Side-chain changes in a nanobody modeled against the NAS-39 CUB domain

The target is the CUB domain of the zinc metalloproteinase NAS-39 from Caenorhabditis elegans.

Target sequence: CGGYLKASNGSISSPNFPEMYPNSKTCIWEIEAPDGYHIFLNFTKFNVEGMKTECAYDYVKIGDSEKLCGEYHEALLFTTPRNRVRIEFSSDSSVERDGFFANFIAD

Starting nanobody, numbered sequentially like the target: QVQLQESGGGLVQPGGSLRLSCAASGDFDSLLVVGWYRQAPGHQRELVAVKLGRNYEIYTESVKGRFTISRDNARKMVYLQMNSLKPEDTAVYYCNAIGPGGRLNADSEYAYWGQGTQVTVSS

Predicted complex (target, then binder):
């Protein structure tokens, strides 16, 4: 899981998606778009273990944002300040959920 | 540092059309995502349409082919053209925008919401 993605569109997901993600996993993506572009992330599925105010166990982190966890039934949309973003997924030693799936585009 | 104000709501018969307008004040050019959400009584607010950058639009399935989002940078306006309206489209419609590094549905200095405009579709 994870990796360097130099593209104007694509997708990322938790390991095993659409099945439950594994325990004790760390995935790091780096997405790079052409200079002058911004990256738009559309999480169409998101169910990551944790209390939304704290995300002490499992989380997704987009760039320098606060950690994201919990279950969202609506799409989650993020923008980036620049043409490159680091996205981290981390799961602890227990509790799994369905994970996440996100599309990205650069524009 | 951006304020959004909706207009154009009202009462319309099924099959009719409305165009919602969203006027922005402040740094409109910094906004990367513009969009419309709606909330019916007793329901959670839902995405209707968003425009990502210049080339990409997302619509909820129930409005595809009927609603069109557009953005006019010169006038600092976002529009929602609503055609073939149905009673289930009745809701308060909210204009929304996200700047660089912003996230929807977060208390964030990069996410902005209007006050809402009522759309009622009834025969």
């Amino acid at each position: 899981c994870g990796g360097y993605l130099k593209a104007s569109n694509g997708s990322i997901s938790s390991p095993n998606f659409p099945e439950m993600y594994p325990n004790s996993k760390t995935c790091i993506w780096e997405i790079e778009a052409p200079d002058g572009y911004h990256i738009f992330l559309n999480f169409t599925k998101f169910n990551v273990e944790g209390m939304k105010t704290e995300c002490a166990y499992d989380y997704v982190k987009i760039g320098d944002s606060e950690k994201l966890c919990g279950e969202y039934h609506e799409a989650l949309l993020f923008t980036t300040p620049r043409n490159r973003v680091r996205i981290e997924f981390s799961s602890d030693s227990s509790v799994e959920r369905d994970g996440f799936f996100a599309n990205f585009i650069a524009d | 540092q951006v304020q959004l104000q909706e207009s154009g709501g009202g009462l319309v018969q099924p099959g009719g059309s409305l165009r919602l307008s969203c006027a922005a004040s402040g740094d409109f050019d910094s906004l990367l995502v513009v969009g419309w959400y709606r909330q019916a009584p007793g329901h959670q607010r839902e995405l209707v349409a968003v425009k990502l950058g210049r080339n990409y639009e997302i619509y909820t399935e129930s409005v595809k082919g009927r609603f069109t989002i557009s953005r006019d940078n010169a006038r600092k306006m976002v529009y929602l053209q609503m055609n073939s309206l149905k009673p289930e489209d009745t809701a308060v419609y909210y204009c929304n925008a996200i700047g660089p590094g912003g996230r929807l549905n977060a208390d964030s200095e990069y996410a902005y919401w209007g006050q809402g405009t009522q759309v009622t579709v009834s025969s």

All structures and effects on binding described here are computed, and none has been tested by experiment.

The sequence containing p.Gly53Arg is predicted to bind the target more tightly than the starting design. Gly53, in the binder's CDR2 loop, only grazes target Phe40 and Asp107. Arginine forms a salt bridge with that aspartate, along with hydrogen bonds involving the backbone of each partner. Nearby contacts rearrange: binder Leu52 trades target Ile105 for Asp107, and binder Ile58 meets target Phe40. Placing a positive charge beside an acidic residue probably accounts for the gain, and this design becomes the current lead.

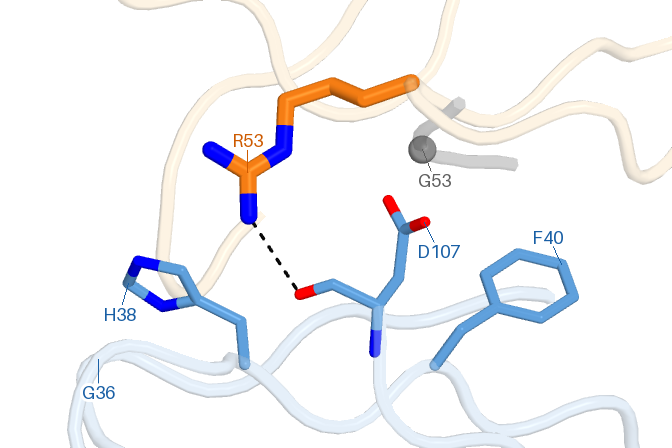
The p.Gly53Arg change beside target Phe40 and Asp107, with the old side chain in gray, the new one in orange and target residues in blue. These views use one predicted model apiece and draw its polar contacts as dashes; the text counts only contacts that most of the models share.

Carrying p.Ala106Pro, the binder is essentially unchanged in predicted binding relative to the current lead. Ala106 in CDR3 has no lasting contact with the target, whereas proline rests against target Glu74. The added contact seems to be worth little by itself, and the change is set aside.

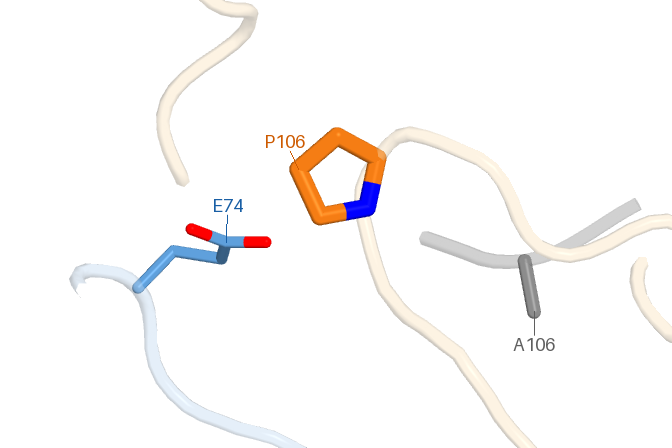
The p.Ala106Pro change near target Glu74, with the old binder laid onto the new pose.

Upon p.Val33Gln, the complex is expected to form less readily. Val33 in CDR1 lies against target Phe40. Glutamine keeps that contact and adds a hydrogen bond to target Thr79, but the binder shifts: its Ile98 and Gly99 lose their hold on Thr79, and its Pro100 leaves target His38. The longer, polar side chain apparently gains its bond at the expense of the CDR3 fit. Valine stays.

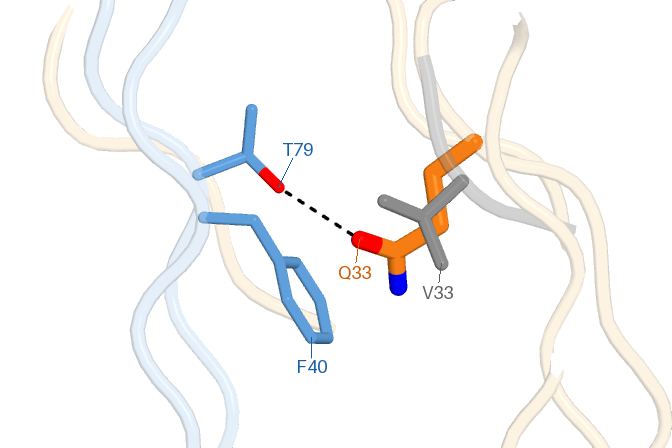
The p.Val33Gln change beside target Phe40 and Thr79.

The sequence containing p.Gly101Trp/p.Gly102Arg is predicted to bind far more loosely. Both CDR3 glycines hydrogen-bond through their backbone to Thr79, on a target strand. With the replacements, modeling finds no reliable bound arrangement. Glycine permits close approach and unusual backbone angles, which bulky residues may prevent, although this step cannot divide the blame between the changes. Neither is kept.

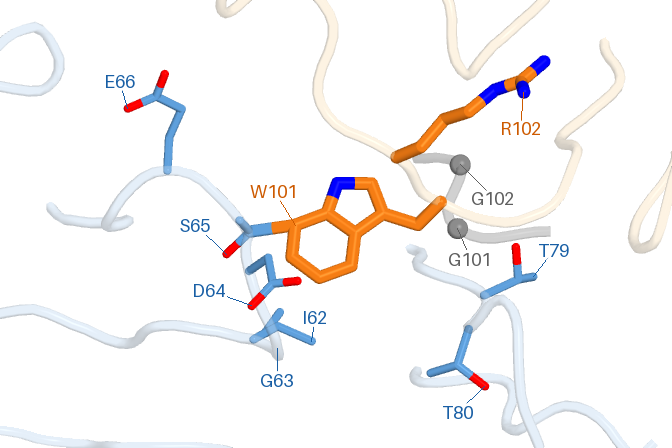
The p.Gly101Trp/p.Gly102Arg changes, with target residues including Ser65, Thr79 and Thr80.

Carrying p.Leu32Ile/p.Ala106Pro, the binder is greatly improved in predicted binding over the current lead. In CDR1, Ile32 touches target His38 and Thr79, just as leucine does. Pro106 now lies against target Tyr72 as well as Glu74, binder Asn105 settles against target Tyr72 and Leu76, and binder Leu52 regains target Ile105. Since the proline alone makes little difference, the benefit probably comes from the isoleucine's shape or from the two acting together. Isoleucine is not tested alone, and both changes enter the current lead.

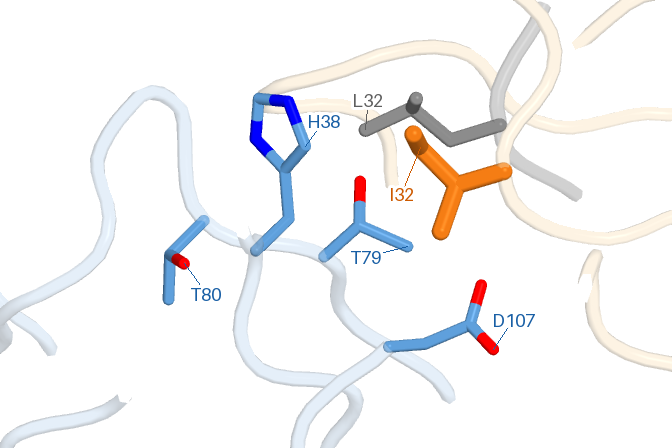
The p.Leu32Ile change beside target His38 and Thr79.

Upon p.Asp107Leu, the modeled complex forms less readily. The binder's own Asp107, in CDR3, makes a salt bridge with target Lys52 and a hydrogen bond with target Tyr72. Leucine can make neither and merely brushes target Glu66, while binder Leu104 and Asn105 also lose packing contacts. This part of the target appears to suit an acidic partner, so the aspartate is retained.

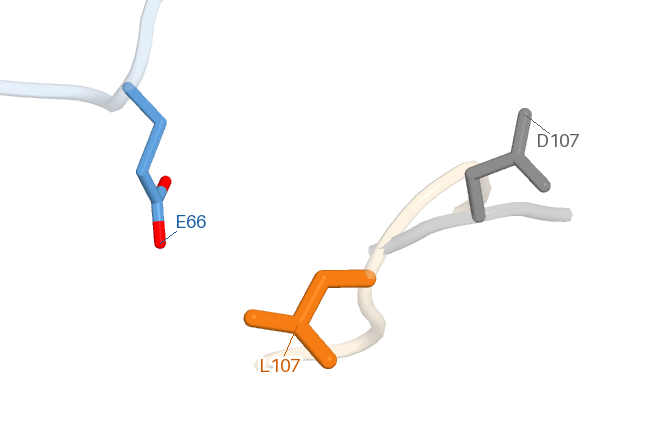
The binder's p.Asp107Leu change near target Glu66, with the old binder laid onto the new pose.

The sequence containing p.Gly99Ile is expected to bind much more loosely. Gly99 in CDR3 makes a backbone hydrogen bond to target Thr79, a residue that isoleucine scarcely reaches. Binder Ile98 also loses its packing on Thr79, and Gly101 its backbone pairing with it. The branched side chain may disturb the shape of the loop, which would explain why its neighbors suffer too. The current lead stands.

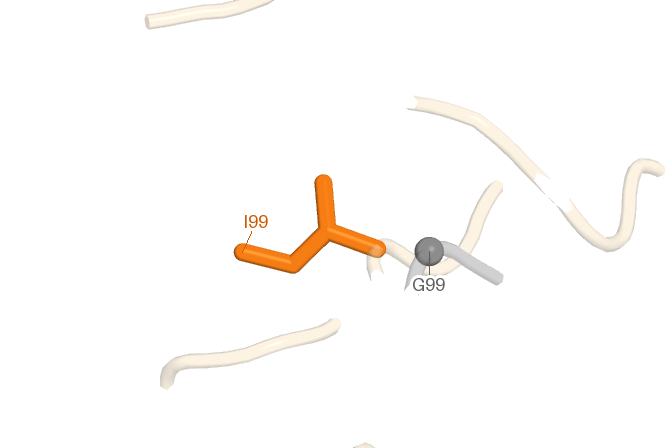
The p.Gly99Ile change, with no target residue close enough to be drawn.

Carrying p.Leu52Ile/p.Pro106Asn, the binder is severely impaired in predicted binding. In CDR2, Ile52 preserves leucine's contacts with target Phe40, Ile105 and Asp107. Asn106, however, gives up proline's packing on target Tyr72 and Glu74, and binder Asp107 loses its bonds to target Lys52 and Tyr72. The pattern suggests that proline helps position this end of CDR3, but a cost from the isoleucine cannot be excluded. Both changes are dropped.

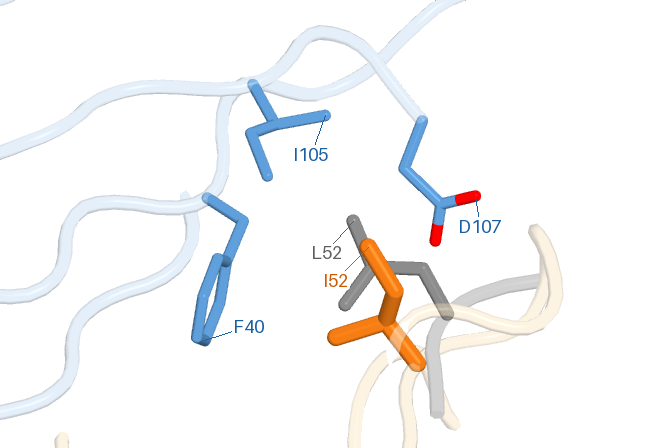
The p.Leu52Ile change among target Phe40, Ile105 and Asp107.

Upon p.Pro100Thr/p.Gly102Arg, the complex is predicted to form far less readily. In the current lead, binder Pro100 sits against target His38 and Gly102 bonds to target Thr79. The variant yields no dependable model of the complex. Arg102 is common to both variants that behave this way, which makes it a suspect, though losing the rigid proline may also matter. The pair is discarded.

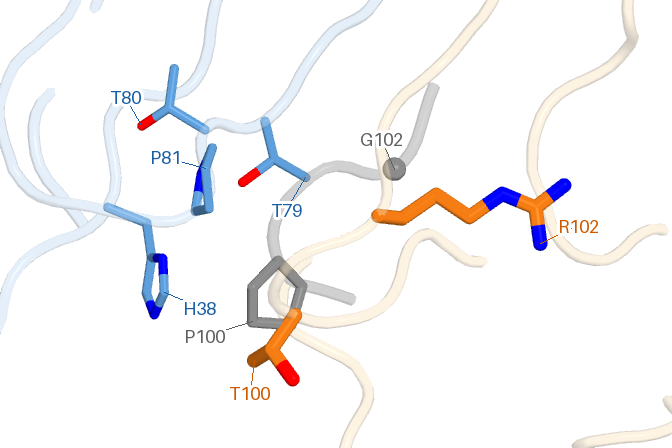
The p.Pro100Thr/p.Gly102Arg changes near target His38, Thr79 and Pro81.

The sequence containing p.Gly102Leu binds far more loosely in the prediction. Leucine keeps the backbone pairing with target Thr79 and reaches target Ser65, but loses glycine's additional hydrogen bond to Thr79. Farther away, binder Ile32, Leu52 and Arg53 lose packing on target Thr79, Ile105 and Asp107, respectively. This single change shows that position 102 is sensitive in its own right, probably because a side chain there unseats the binder. Glycine remains.

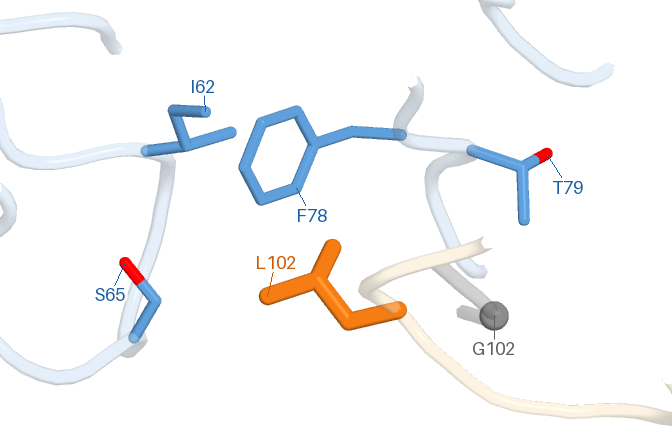
The p.Gly102Leu change near target Ser65, Phe78 and Thr79.

Carrying p.Leu52Thr/p.Gly102Ala, the binder is strongly impaired in computed binding relative to the current lead. Thr52 gains a hydrogen bond to target Asp107 but no longer reaches target Ile105. Ala102 preserves glycine's bonds to target Thr79, yet binder Asn105 parts from target Tyr72 and Leu76. Reduced hydrophobic cover at position 52 and strain at position 102 are both plausible causes, and neither change is carried forward.

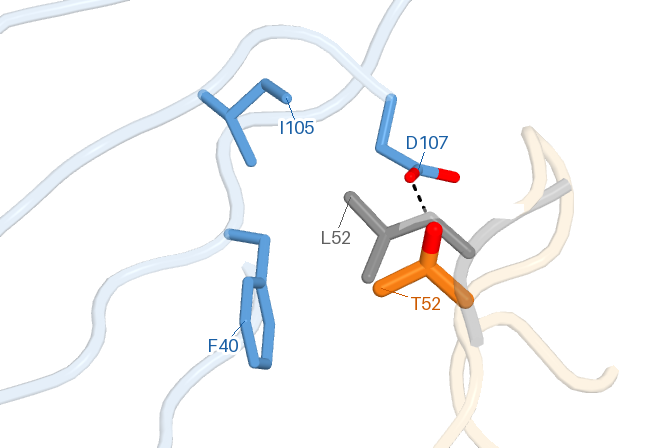
The p.Leu52Thr change beside target Phe40, Ile105 and Asp107.

Upon p.Leu52Asn/p.Gly99Ser, the complex is expected to form much less readily. Asn52 touches only target Asp107, abandoning leucine's contacts with target Phe40 and Ile105. Ser99 keeps the backbone bond to target Thr79, but binder Gly101 loses its backbone pairing there. A polar amide seems a poor match for the greasy patch under CDR2, although the serine may share responsibility. The current lead is unchanged.

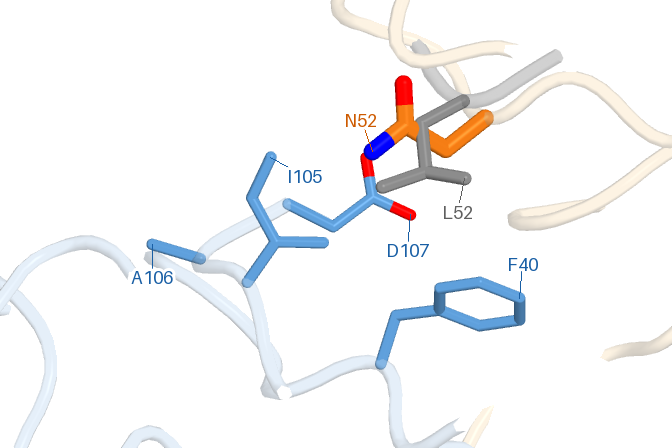
The p.Leu52Asn change near target Phe40, Ile105 and Asp107.

The sequence containing p.Tyr56Ile is predicted to bind far more loosely. Tyrosine and isoleucine at this CDR2 position both touch target Ile105. The difference appears at binder Arg53, which loses its salt bridge, its packing and a hydrogen bond with target Asp107. The broad aromatic ring may support the CDR2 arrangement in a way that a branched aliphatic group cannot. Tyrosine is kept.

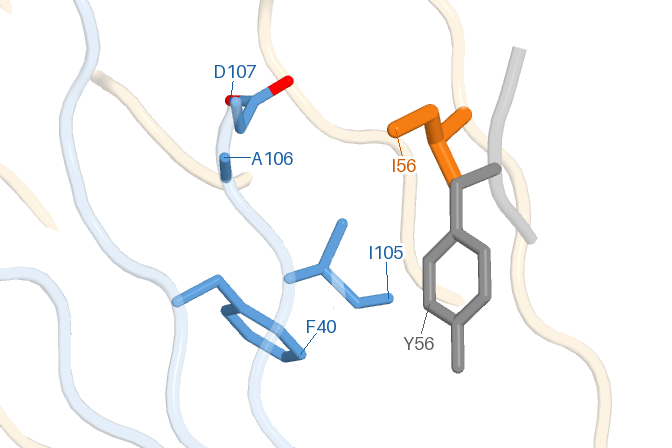
The p.Tyr56Ile change near target Phe40, Ile105 and Asp107.

Carrying p.Leu104Ser, the binder is impaired in predicted binding. Leu104 in CDR3 pairs backbone to backbone with target Leu77 and packs against it. Serine maintains both interactions and adds a hydrogen bond, but binder Pro106 leaves target Tyr72 and Glu74, and binder Asp107 loses its salt bridge to target Lys52. Leucine's nonpolar bulk probably steadies the stretch that follows it, and it stays in place.

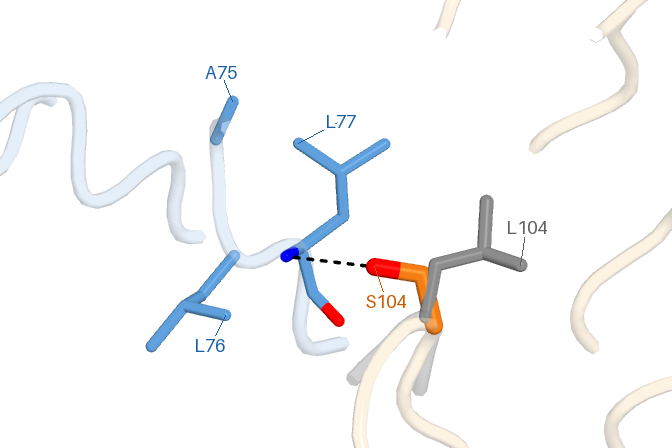
The p.Leu104Ser change beside target Leu76 and Leu77.

Upon p.Gly99Pro, the modeled complex forms more readily. Proline keeps glycine's backbone hydrogen bond to target Thr79, and no contacts are gained or lost, so contacts do not explain the improvement. Next to binder Pro100, another proline may hold CDR3 in a shape suited to the target, a restraint that neither isoleucine nor serine supplies. This design becomes the current lead.

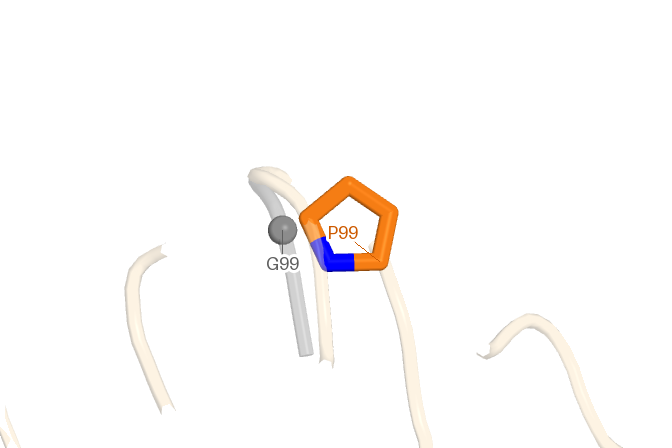
The p.Gly99Pro change, with no target residue near enough to be shown.

The sequence containing p.Tyr56Phe is predicted to bind about as tightly as the current lead. In that lead, Tyr56 lies against target Phe40 and Ile105, while phenylalanine retains only the Ile105 contact. Taken with the isoleucine result, this suggests that the ring matters and the hydroxyl is largely dispensable. The change is not adopted.

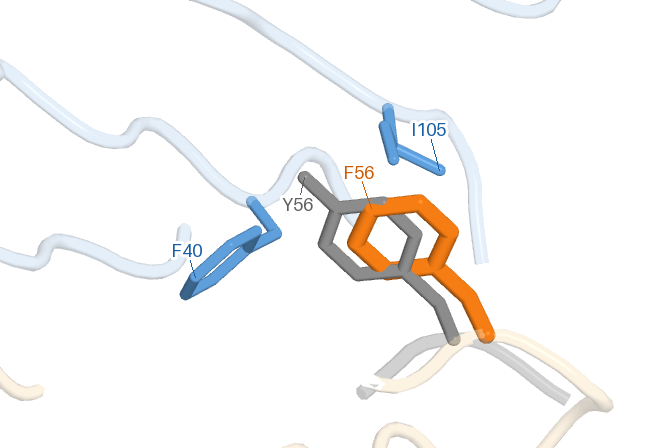
The p.Tyr56Phe change beside target Phe40 and Ile105.

The best design overall carries p.Leu32Ile/p.Gly53Arg/p.Gly99Pro/p.Ala106Pro. It is predicted to bind far better than the starting nanobody, and its interface is modeled with confidence.

Final sequence: QVQLQESGGGLVQPGGSLRLSCAASGDFDSLIVVGWYRQAPGHQRELVAVKLRRNYEIYTESVKGRFTISRDNARKMVYLQMNSLKPEDTAVYYCNAIPPGGRLNPDSEYAYWGQGTQVTVSS

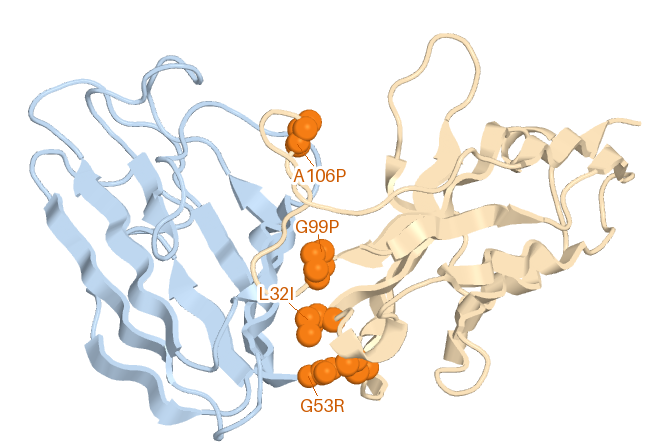
The whole final complex, with the target in pale blue, the binder in pale orange and the side chains that differ from the start as orange spheres.

For this target, the predictions favor a CDR3 whose backbone lies closely along the strand from target Leu77 to Thr79. That means prolines at binder positions 99 and 100, glycines at 101 and 102, and a hydrophobic leucine at 104. Beyond it, binder Pro106 covers target Tyr72 and Glu74, and an acidic residue at binder 107 answers target Lys52. In CDR1, the favored residues are Ile32 against target His38 and Thr79 and the compact Val33 against target Phe40. In CDR2, the target's Phe40 and Ile105 patch is best served by leucine at 52 and an aromatic ring at 56, while target Asp107 suits an arginine at 53.

The predictions disfavor bulk at binder position 102, isoleucine at 99 or 56, and removal of the charge at 107. They also disfavor polar replacements at binder 33 and 104 and, less certainly because those changes never come alone, at 52. Across these steps, a new hydrogen bond does not compensate for disturbing the fit of the neighboring loop.